Target sequence, a bifunctional nuclease family protein from Actinomyces (possibly a single domain): MHGMSLMGVRASQEGGGLVAILVEEDGPRMVAVPVSARDALTLSSGEGTASSTWSALLTSTLHAVGAQLRGLVLDVDADGALSTGVRVVAADGGEHLVPCCPAEALILAYERRARLRASSALLRLRAVDLTGETVQEQVARLRSALDAGPGGLGP

Starting minibinder, 69 residues: NDDDDETKKKRLKRYIAKAYLSMLEYMKKNNIDPSEFEKAYIAAMNGDEDDIKEFIILFVELLFQAASQ

Modelled complex:
Amino acid sequence: MHGMSLMGVRASQEGGGLVAILVEEDGPRMVAVPVSARDALTLSSGEGTASSTWSALLTSTLHAVGAQLRGLVLDVDADGALSTGVRVVAADGGEHLVPCCPAEALILAYERRARLRASSALLRLRAVDLTGETVQEQVARLRSALDAGPGGLGP
Amino acid sequence: NDDDDETKKKRLKRYIAKAYLSMLEYMKKNNIDPSEFEKAYIAAMNGDEDDIKEFIILFVELLFQAASQ
């Protein structure tokens, strides 16, 4: 697993969609994750004002039952599509990976300062390499990610 | 990772330097004015993580512009 940082949200000019920009903390790779306009506004606020009531409710519920939000995972499924999940540690120490949509993971990482991590498979398949690729190759990979549409970095 | 902030910053600056040269070459070939990009690079190399983030954001904006052409 590789640590990721959310850098910001940008408009995709092809189709008017929005993407969240994630950069590998220890390496030269970045990933664009499609998000909705509503979720992009939440992610772009940048203020100390957490606006999402569902993330606050989730956190309060976990605390009430003695569970902890361990982190967020970005991965690929068997078809190569983006999959995301929330890692939770139960009161008894049991770990659980709860599936969620990409926007939910990013909002939790942003608002709750949860650790965001990506699998090696995801980075190998979908990342743009800042140093190891030409700008033309970087453009091609970004174009492919944008064509995959919202919620997925499909094949 | 908090205890390696300086090491992380040095690593990012190395990646930025390589990315800068590659993108500058692209901009030159396509007659794109590099002035804003060069200022962001200088700020990132002399600054903190926020300056590095601004450079990466600008780099990605240039990639989006190129991808939409």

Binder helix 1 lies along two target loops, around D26 and L130, and reaches target V135. Binder helix 3 covers the target strands carrying M7, R10, V19, I21 and M30, and the target helix from Q138 to L146. However plausible they look, all structures and binding effects here are computed, not measured.

## Variant 1

The mutations are N1D+I56L+F64A. Binder N1 grazes target E25, I56 rests on target M7, and F64 sits against target V19, L142 and L146. Introduce all three and what you get is a decline in predicted binding. No reliable pose emerges. Losing the large ring from a hydrophobic patch is a likely cause, though it is not tested alone.

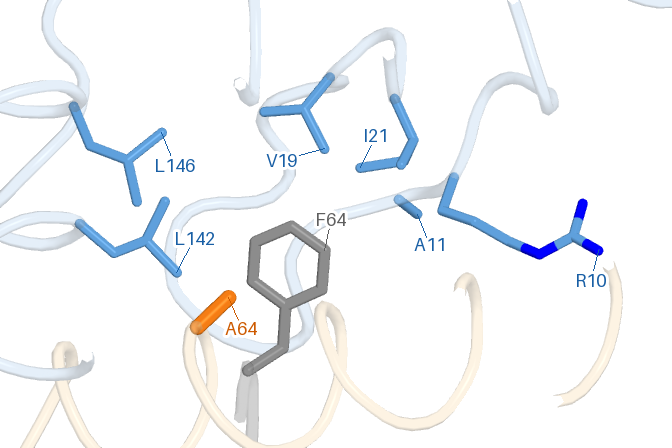
F64A near target V19, L142 and L146, with the old side chain gray, the new one orange and target residues blue. The close-ups each come from a single predicted structure, whose polar contacts are dashed; only those that persist from model to model count as bonds in the text.

## Variant 2

In M23V+Q65T, the original methionine lies against target V135 and the glutamine skims target Q13. If the pair is introduced, binding is predicted to weaken. The binder cannot be placed with confidence. A short, branched valine may reach target V135 poorly, and both new residues are less suited to a helix.

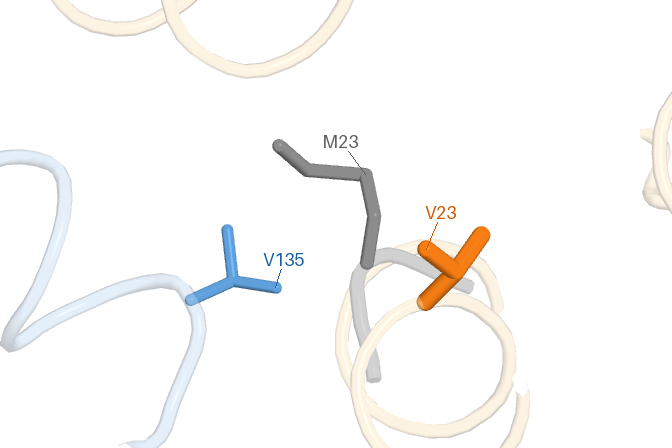
M23V beside target V135.

## Variant 3

N1H changes the binder's first residue, which only brushes target E25. With this mutation, the modelled complex holds about as before. The histidine grazes target R115, while binder I57 and E61 lose packing against target M7 and R10. The terminus seems to contribute little.

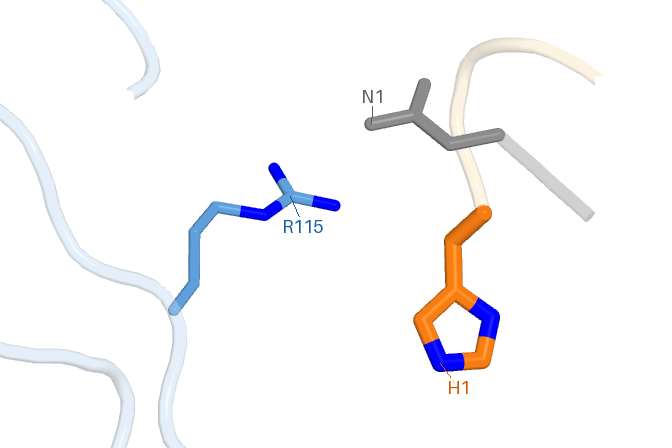
N1H near target R115, with the old binder laid onto the new pose.

## Variant 4

S22W replaces a serine in faint contact with target E133, T134 and V135. Introduce it and predicted binding declines. There is no dependable pose, but the rigid indole may be too bulky beside this loop. The starting sequence remains the best design so far.

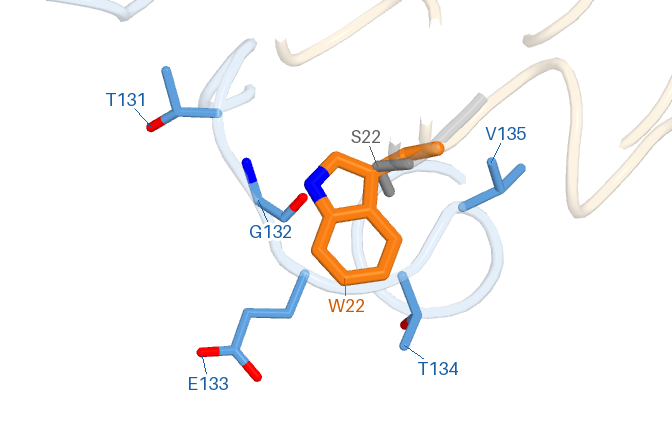
S22W beside target residues T131 to V135.

## Variant 5

Before A19G+M23F+Q69A, binder A19 meets target L130, M23 meets target V135, and Q69 skims target R143. If these mutations are introduced, binding is expected to stay about the same. Binder F23 keeps the target V135 contact, and the A69 backbone hydrogen-bonds to target R143. However, G19 hardly reaches target L130, and binder F59 loses its packing with target Q138. Gains and losses may cancel, and the set is not kept.

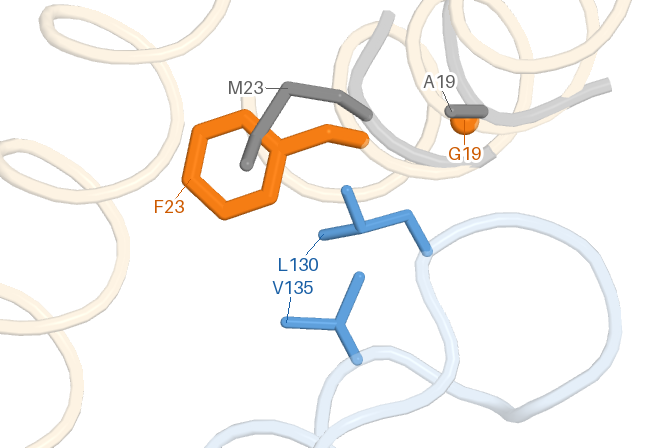
A19G+M23F with target L130 and V135.

## Variant 6

E61D+A67L alters a glutamate that lies against target R10 in a salt bridge, and an alanine whose backbone hydrogen-bonds to target R143. Owing to this pair, the modelled complex strengthens, and the variant becomes the best design so far.

Both polar links survive, binder L67 adds packing against target V139, L142 and R143, and binder S22 gains a hydrogen bond to the target E133 backbone. Leucine plausibly covers hydrophobic helix surface that alanine cannot reach, although the two mutations are not separated.

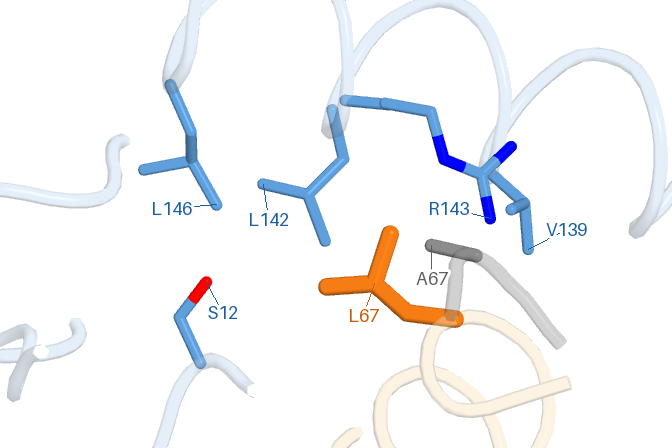
A67L among target V139, L142, R143 and L146.

## Variant 7

Next is L12Y+F64I+S68T. Binder L12 currently contacts target D26, F64 contacts target R10, V19, I21 and L142, and S68 contacts target Q13. Introduce the set and what you get is no real shift in predicted binding, so it is left out. T68 still meets target Q13, but binder Y12 and I64 make only glancing contacts. The contacts do not explain why so much lost packing costs so little.

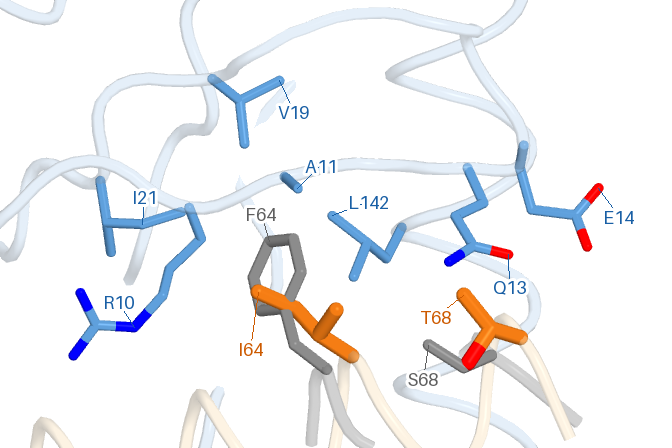
F64I+S68T with target R10, Q13, V19, I21 and L142.

## Variant 8

R11Q+L67V replaces an arginine grazing target D26 and the leucine on target V139, L142 and R143. If both are introduced, binding is predicted to weaken. Binder Q11 finds no lasting partner, V67 keeps the leucine's partners, and binder S22 loses its hydrogen bond. The cost could come from removing a positive charge near an acidic loop, or from valine's smaller surface.

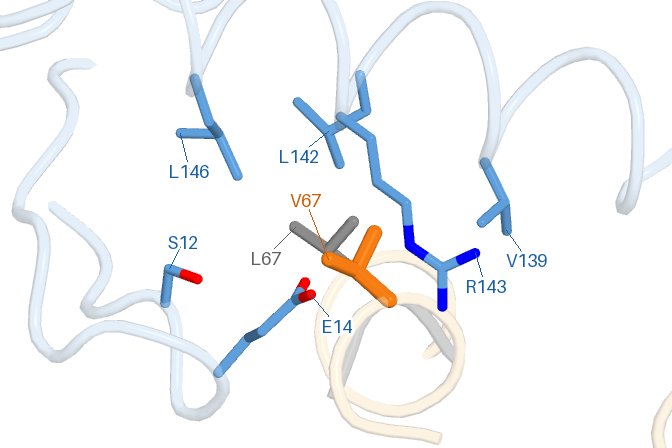
L67V facing target V139, L142 and R143.

## Variant 9

In A19K+V60N+D61L, the old alanine brushes target L130 and T131, the valine sits on target I21 and M30, and the aspartate pairs with target R10. Owing to these mutations, the modelled complex weakens sharply. No trustworthy pose remains. Each is suspect: lysine may crowd the loop, asparagine brings a polar group to a hydrophobic patch, and leucine cannot form the salt bridge.

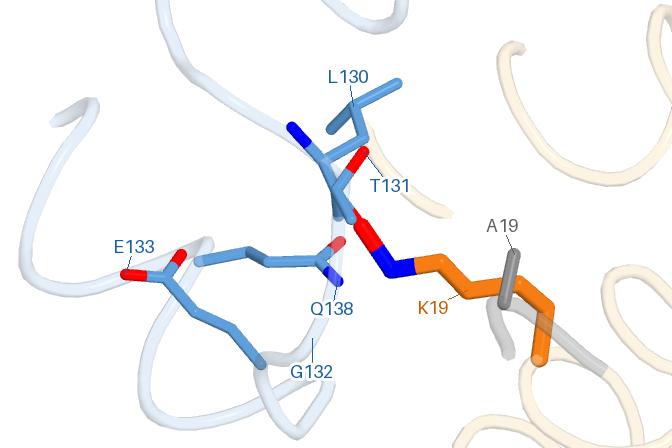
A19K near target L130, T131 and Q138.

## Variant 10

I52E adds a charge at a binder position with no persistent target contact. Introduce it and predicted binding hardly shifts. The glutamate also stays clear of the target, which probably explains the tolerance, and it is not retained.

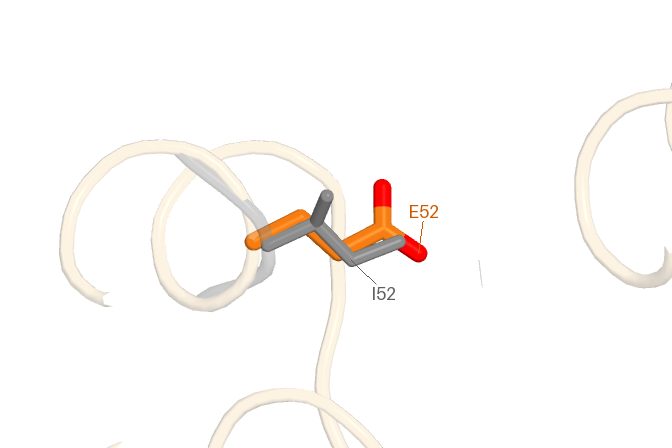
I52E, with no target residue close enough to draw.

## Variant 11

S22K replaces the serine that hydrogen-bonds to the target E133 backbone. If it is introduced, binding is predicted to improve, and it joins the best design so far. The lysine lies along target T131, G132 and E133. A slender, flexible chain can probably follow this loop in a way that tryptophan cannot.

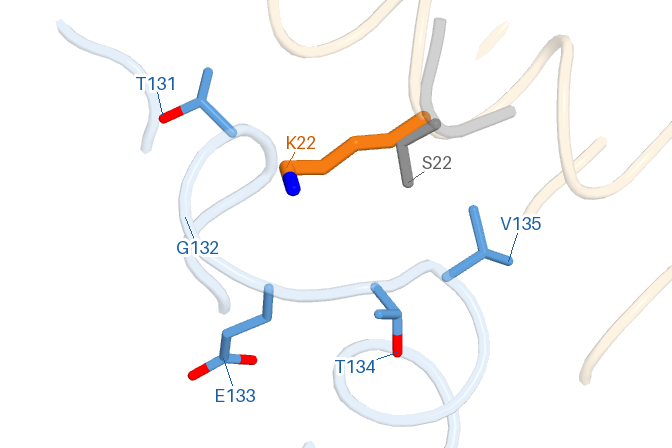
S22K alongside target T131, G132 and E133.

## Variant 12

L12W enlarges a leucine that now only skims target E25 and G27. Owing to this mutation, the modelled complex strengthens, so it is carried forward.

The tryptophan settles against target V23, G27 and P28 and hydrogen-bonds to the target E25 backbone. Binder K8 also gains a salt bridge with target D26. Indole offers a broad face and an NH donor, which seem to fit this loop. Tyrosine, tried alongside other mutations, made only light contact.

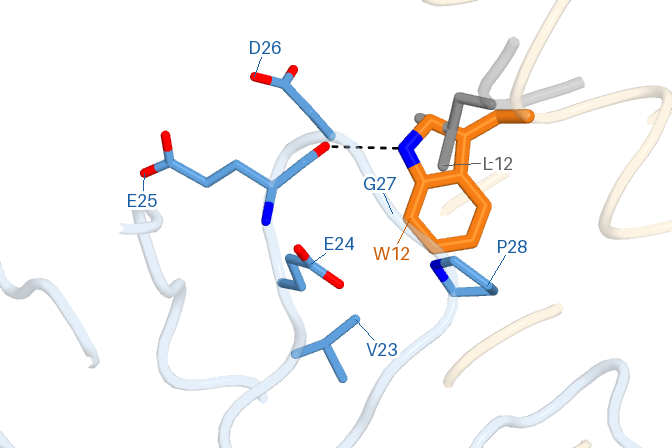
L12W with target residues V23 to P28.

## Variant 13

The set is K8R+K53R+I57L. Binder K8 pairs with target D26, K53 leans on target M7, and I57 lightly touches target M7 and R10. Introduce these and what you get is an improvement in predicted binding, so all three enter the best design so far.

R8 now rests against target E25, R53 stays on target M7, and L57 fits against target M7, G8, R10 and I21. Binder W12 also reaches target L130, and Y15 bonds to the target D26 backbone, while a few other contacts drop away. Leucine's shape may suit the strand surface better, but the arginines could share the credit.

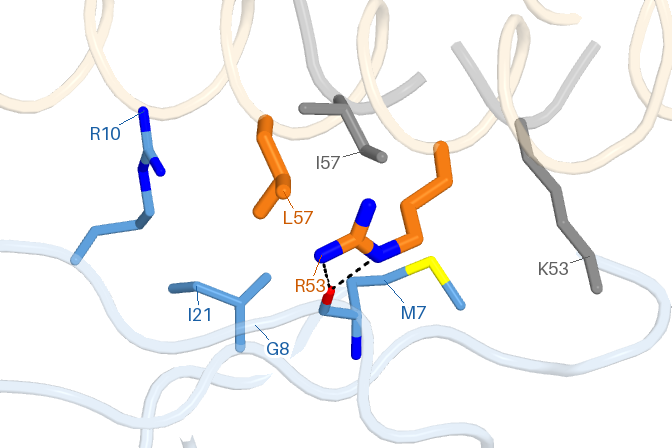
I57L+K53R with target M7, G8, R10 and I21.

## Variant 14

Q65A trims a glutamine that has no stable partner on the target. If it is introduced, binding is expected to stay about the same. The alanine just brushes target Q13, suggesting a peripheral position, and the glutamine is kept.

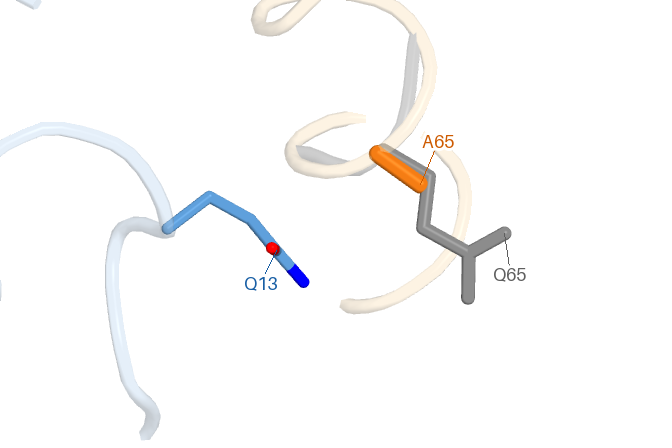
Q65A near target Q13.

## Variant 15

Of the residues changed in N1S+M23Q+I52A, only M23 has a steady contact, with target V135. Owing to the combination, the modelled complex weakens. Binder Q23 scarcely meets that valine, S1 grazes target D26, and binder A52 stays clear. Binder V60 also loses target M30. Together with the earlier valine and phenylalanine variants, this suggests that position 23 needs a sizeable hydrophobic side chain.

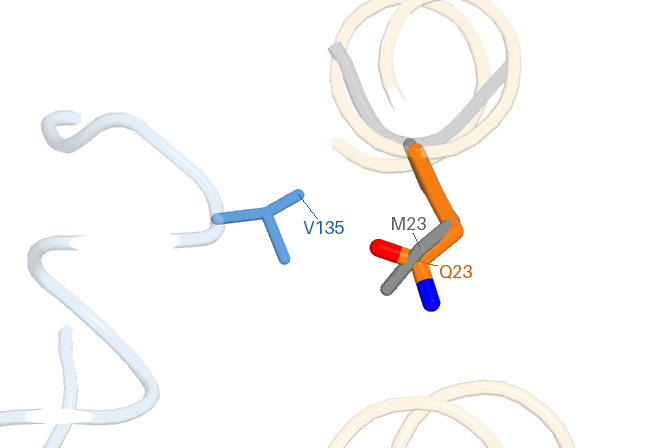
M23Q beside target V135.

## Variant 16

Before Y15F+L57M+A66V, binder Y15 hydrogen-bonds to the target D26 backbone and lies against target G27, P28 and T131. L57 covers target M7, G8, R10 and I21, and A66 grazes target V139. Introduce the three mutations and predicted binding declines.

Binder F15 touches more residues but lacks the hydrogen bond, M57 keeps the same partners, and V66 meets target V139. Binder W12, V60 and F64 each lose some packing. The missing hydroxyl is one plausible cause, unproven in this combination.

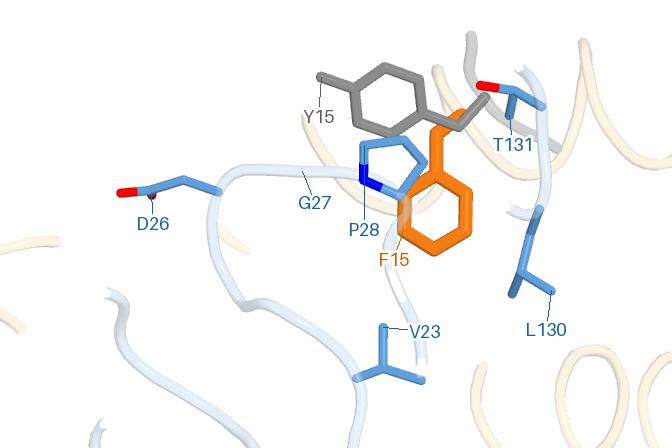
Y15F with target D26, G27, P28, L130 and T131.

## Variant 17

K29E reverses the charge of a helix 1 residue that does not engage the target. If it is introduced, predicted binding stays about level. The glutamate finds no partner either, so charge here appears unimportant, and the lysine stays.

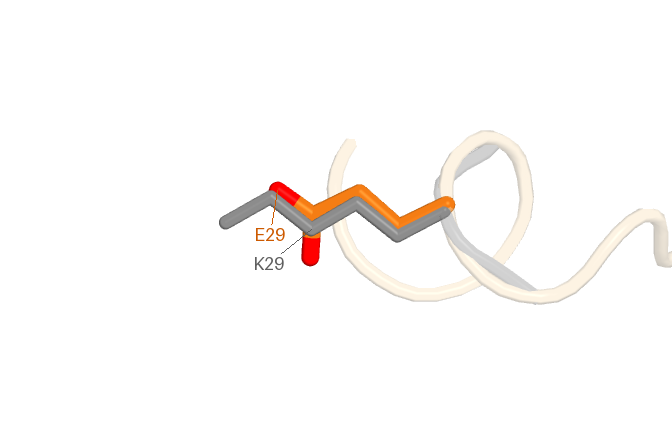
K29E, with no target residue near enough to show.

## Variant 18

D51S+A66I changes an aspartate with no lasting target contact and the alanine that skims target V139. With this pair, the modelled complex holds much as before, and neither is adopted. The isoleucine rests on target V139, but binder L63 loses its packing with target Q138, perhaps an even trade.

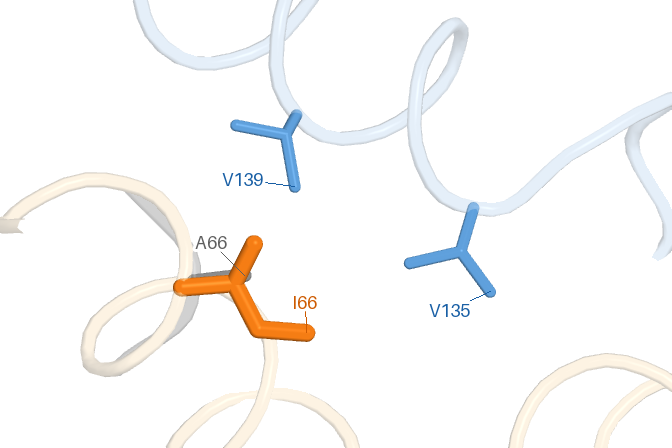
A66I near target V135 and V139.

## Variant 19

L63E+F64Q replaces a leucine on target Q138 and the phenylalanine on target S12, V19, L142 and L146. Introduce both and what you get is a large decline in predicted binding. E63 lies against target V139, Q64 hydrogen-bonds to the backbone of target A11 and Q13, and binder V60 loses target M30. The new bonds probably cannot repay the lost hydrophobic cover and the cost of a charge beside nonpolar surface.

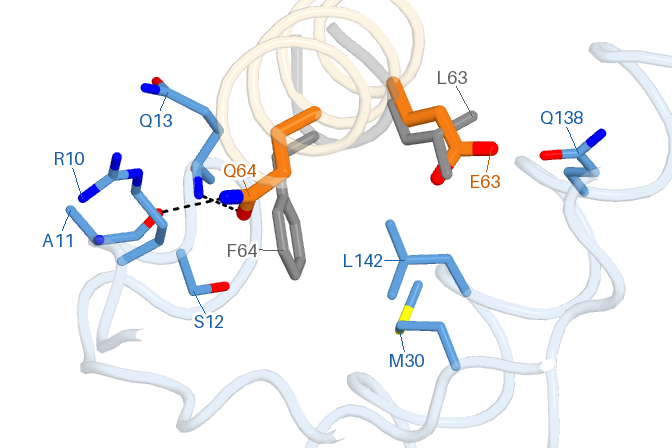
L63E+F64Q with target A11, Q13, M30, Q138 and L142.

## The resulting design

The best design overall is variant 13, which carries K8R+L12W+S22K+K53R+I57L+E61D+A67L. It is predicted to bind far better than the start, with a confidently modelled interface.

Its sequence: NDDDDETRKKRWKRYIAKAYLKMLEYMKKNNIDPSEFEKAYIAAMNGDEDDIREFILLFVDLLFQALSQ

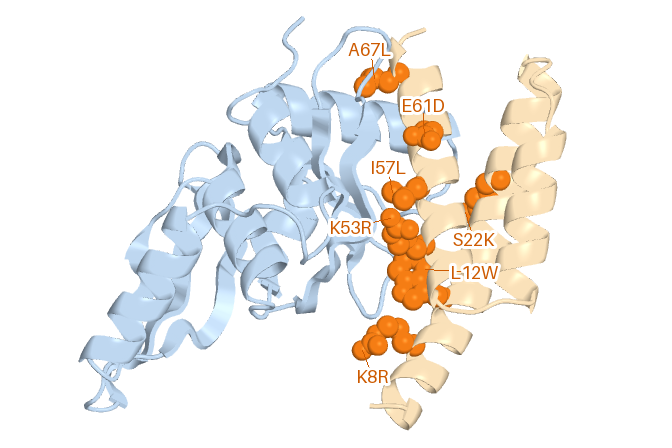
The whole final complex, target pale blue and binder pale orange, with side chains that differ from the start as orange spheres.

## What the target wants

On binder helix 3, the predictions favor a continuous hydrophobic face: L57 and V60 on the target strands, F59 and L63 beside target Q138, and F64 and L67 around target L142. Isoleucine appears tolerable at 64. An acidic residue at binder position 61 pairs with target R10.

On helix 1, they favor tryptophan at 12 against the target loop around G27, and lysine at 22 along the target loop around G132. These are the only gains traced to single mutations. Combined changes also point to tyrosine at 15, a large hydrophobic residue at 23, and possibly arginine at 11 near target D26.

The predictions argue against tryptophan at binder position 22 and, less directly, alanine at 64 and valine at 23 or 67. Positions 1, 29 and 52 offer little in the variants tried. Above all, they disfavor polar or charged residues in the hydrophobic face at 60, 63 and 64, a feature shared by the two variants with the largest predicted losses.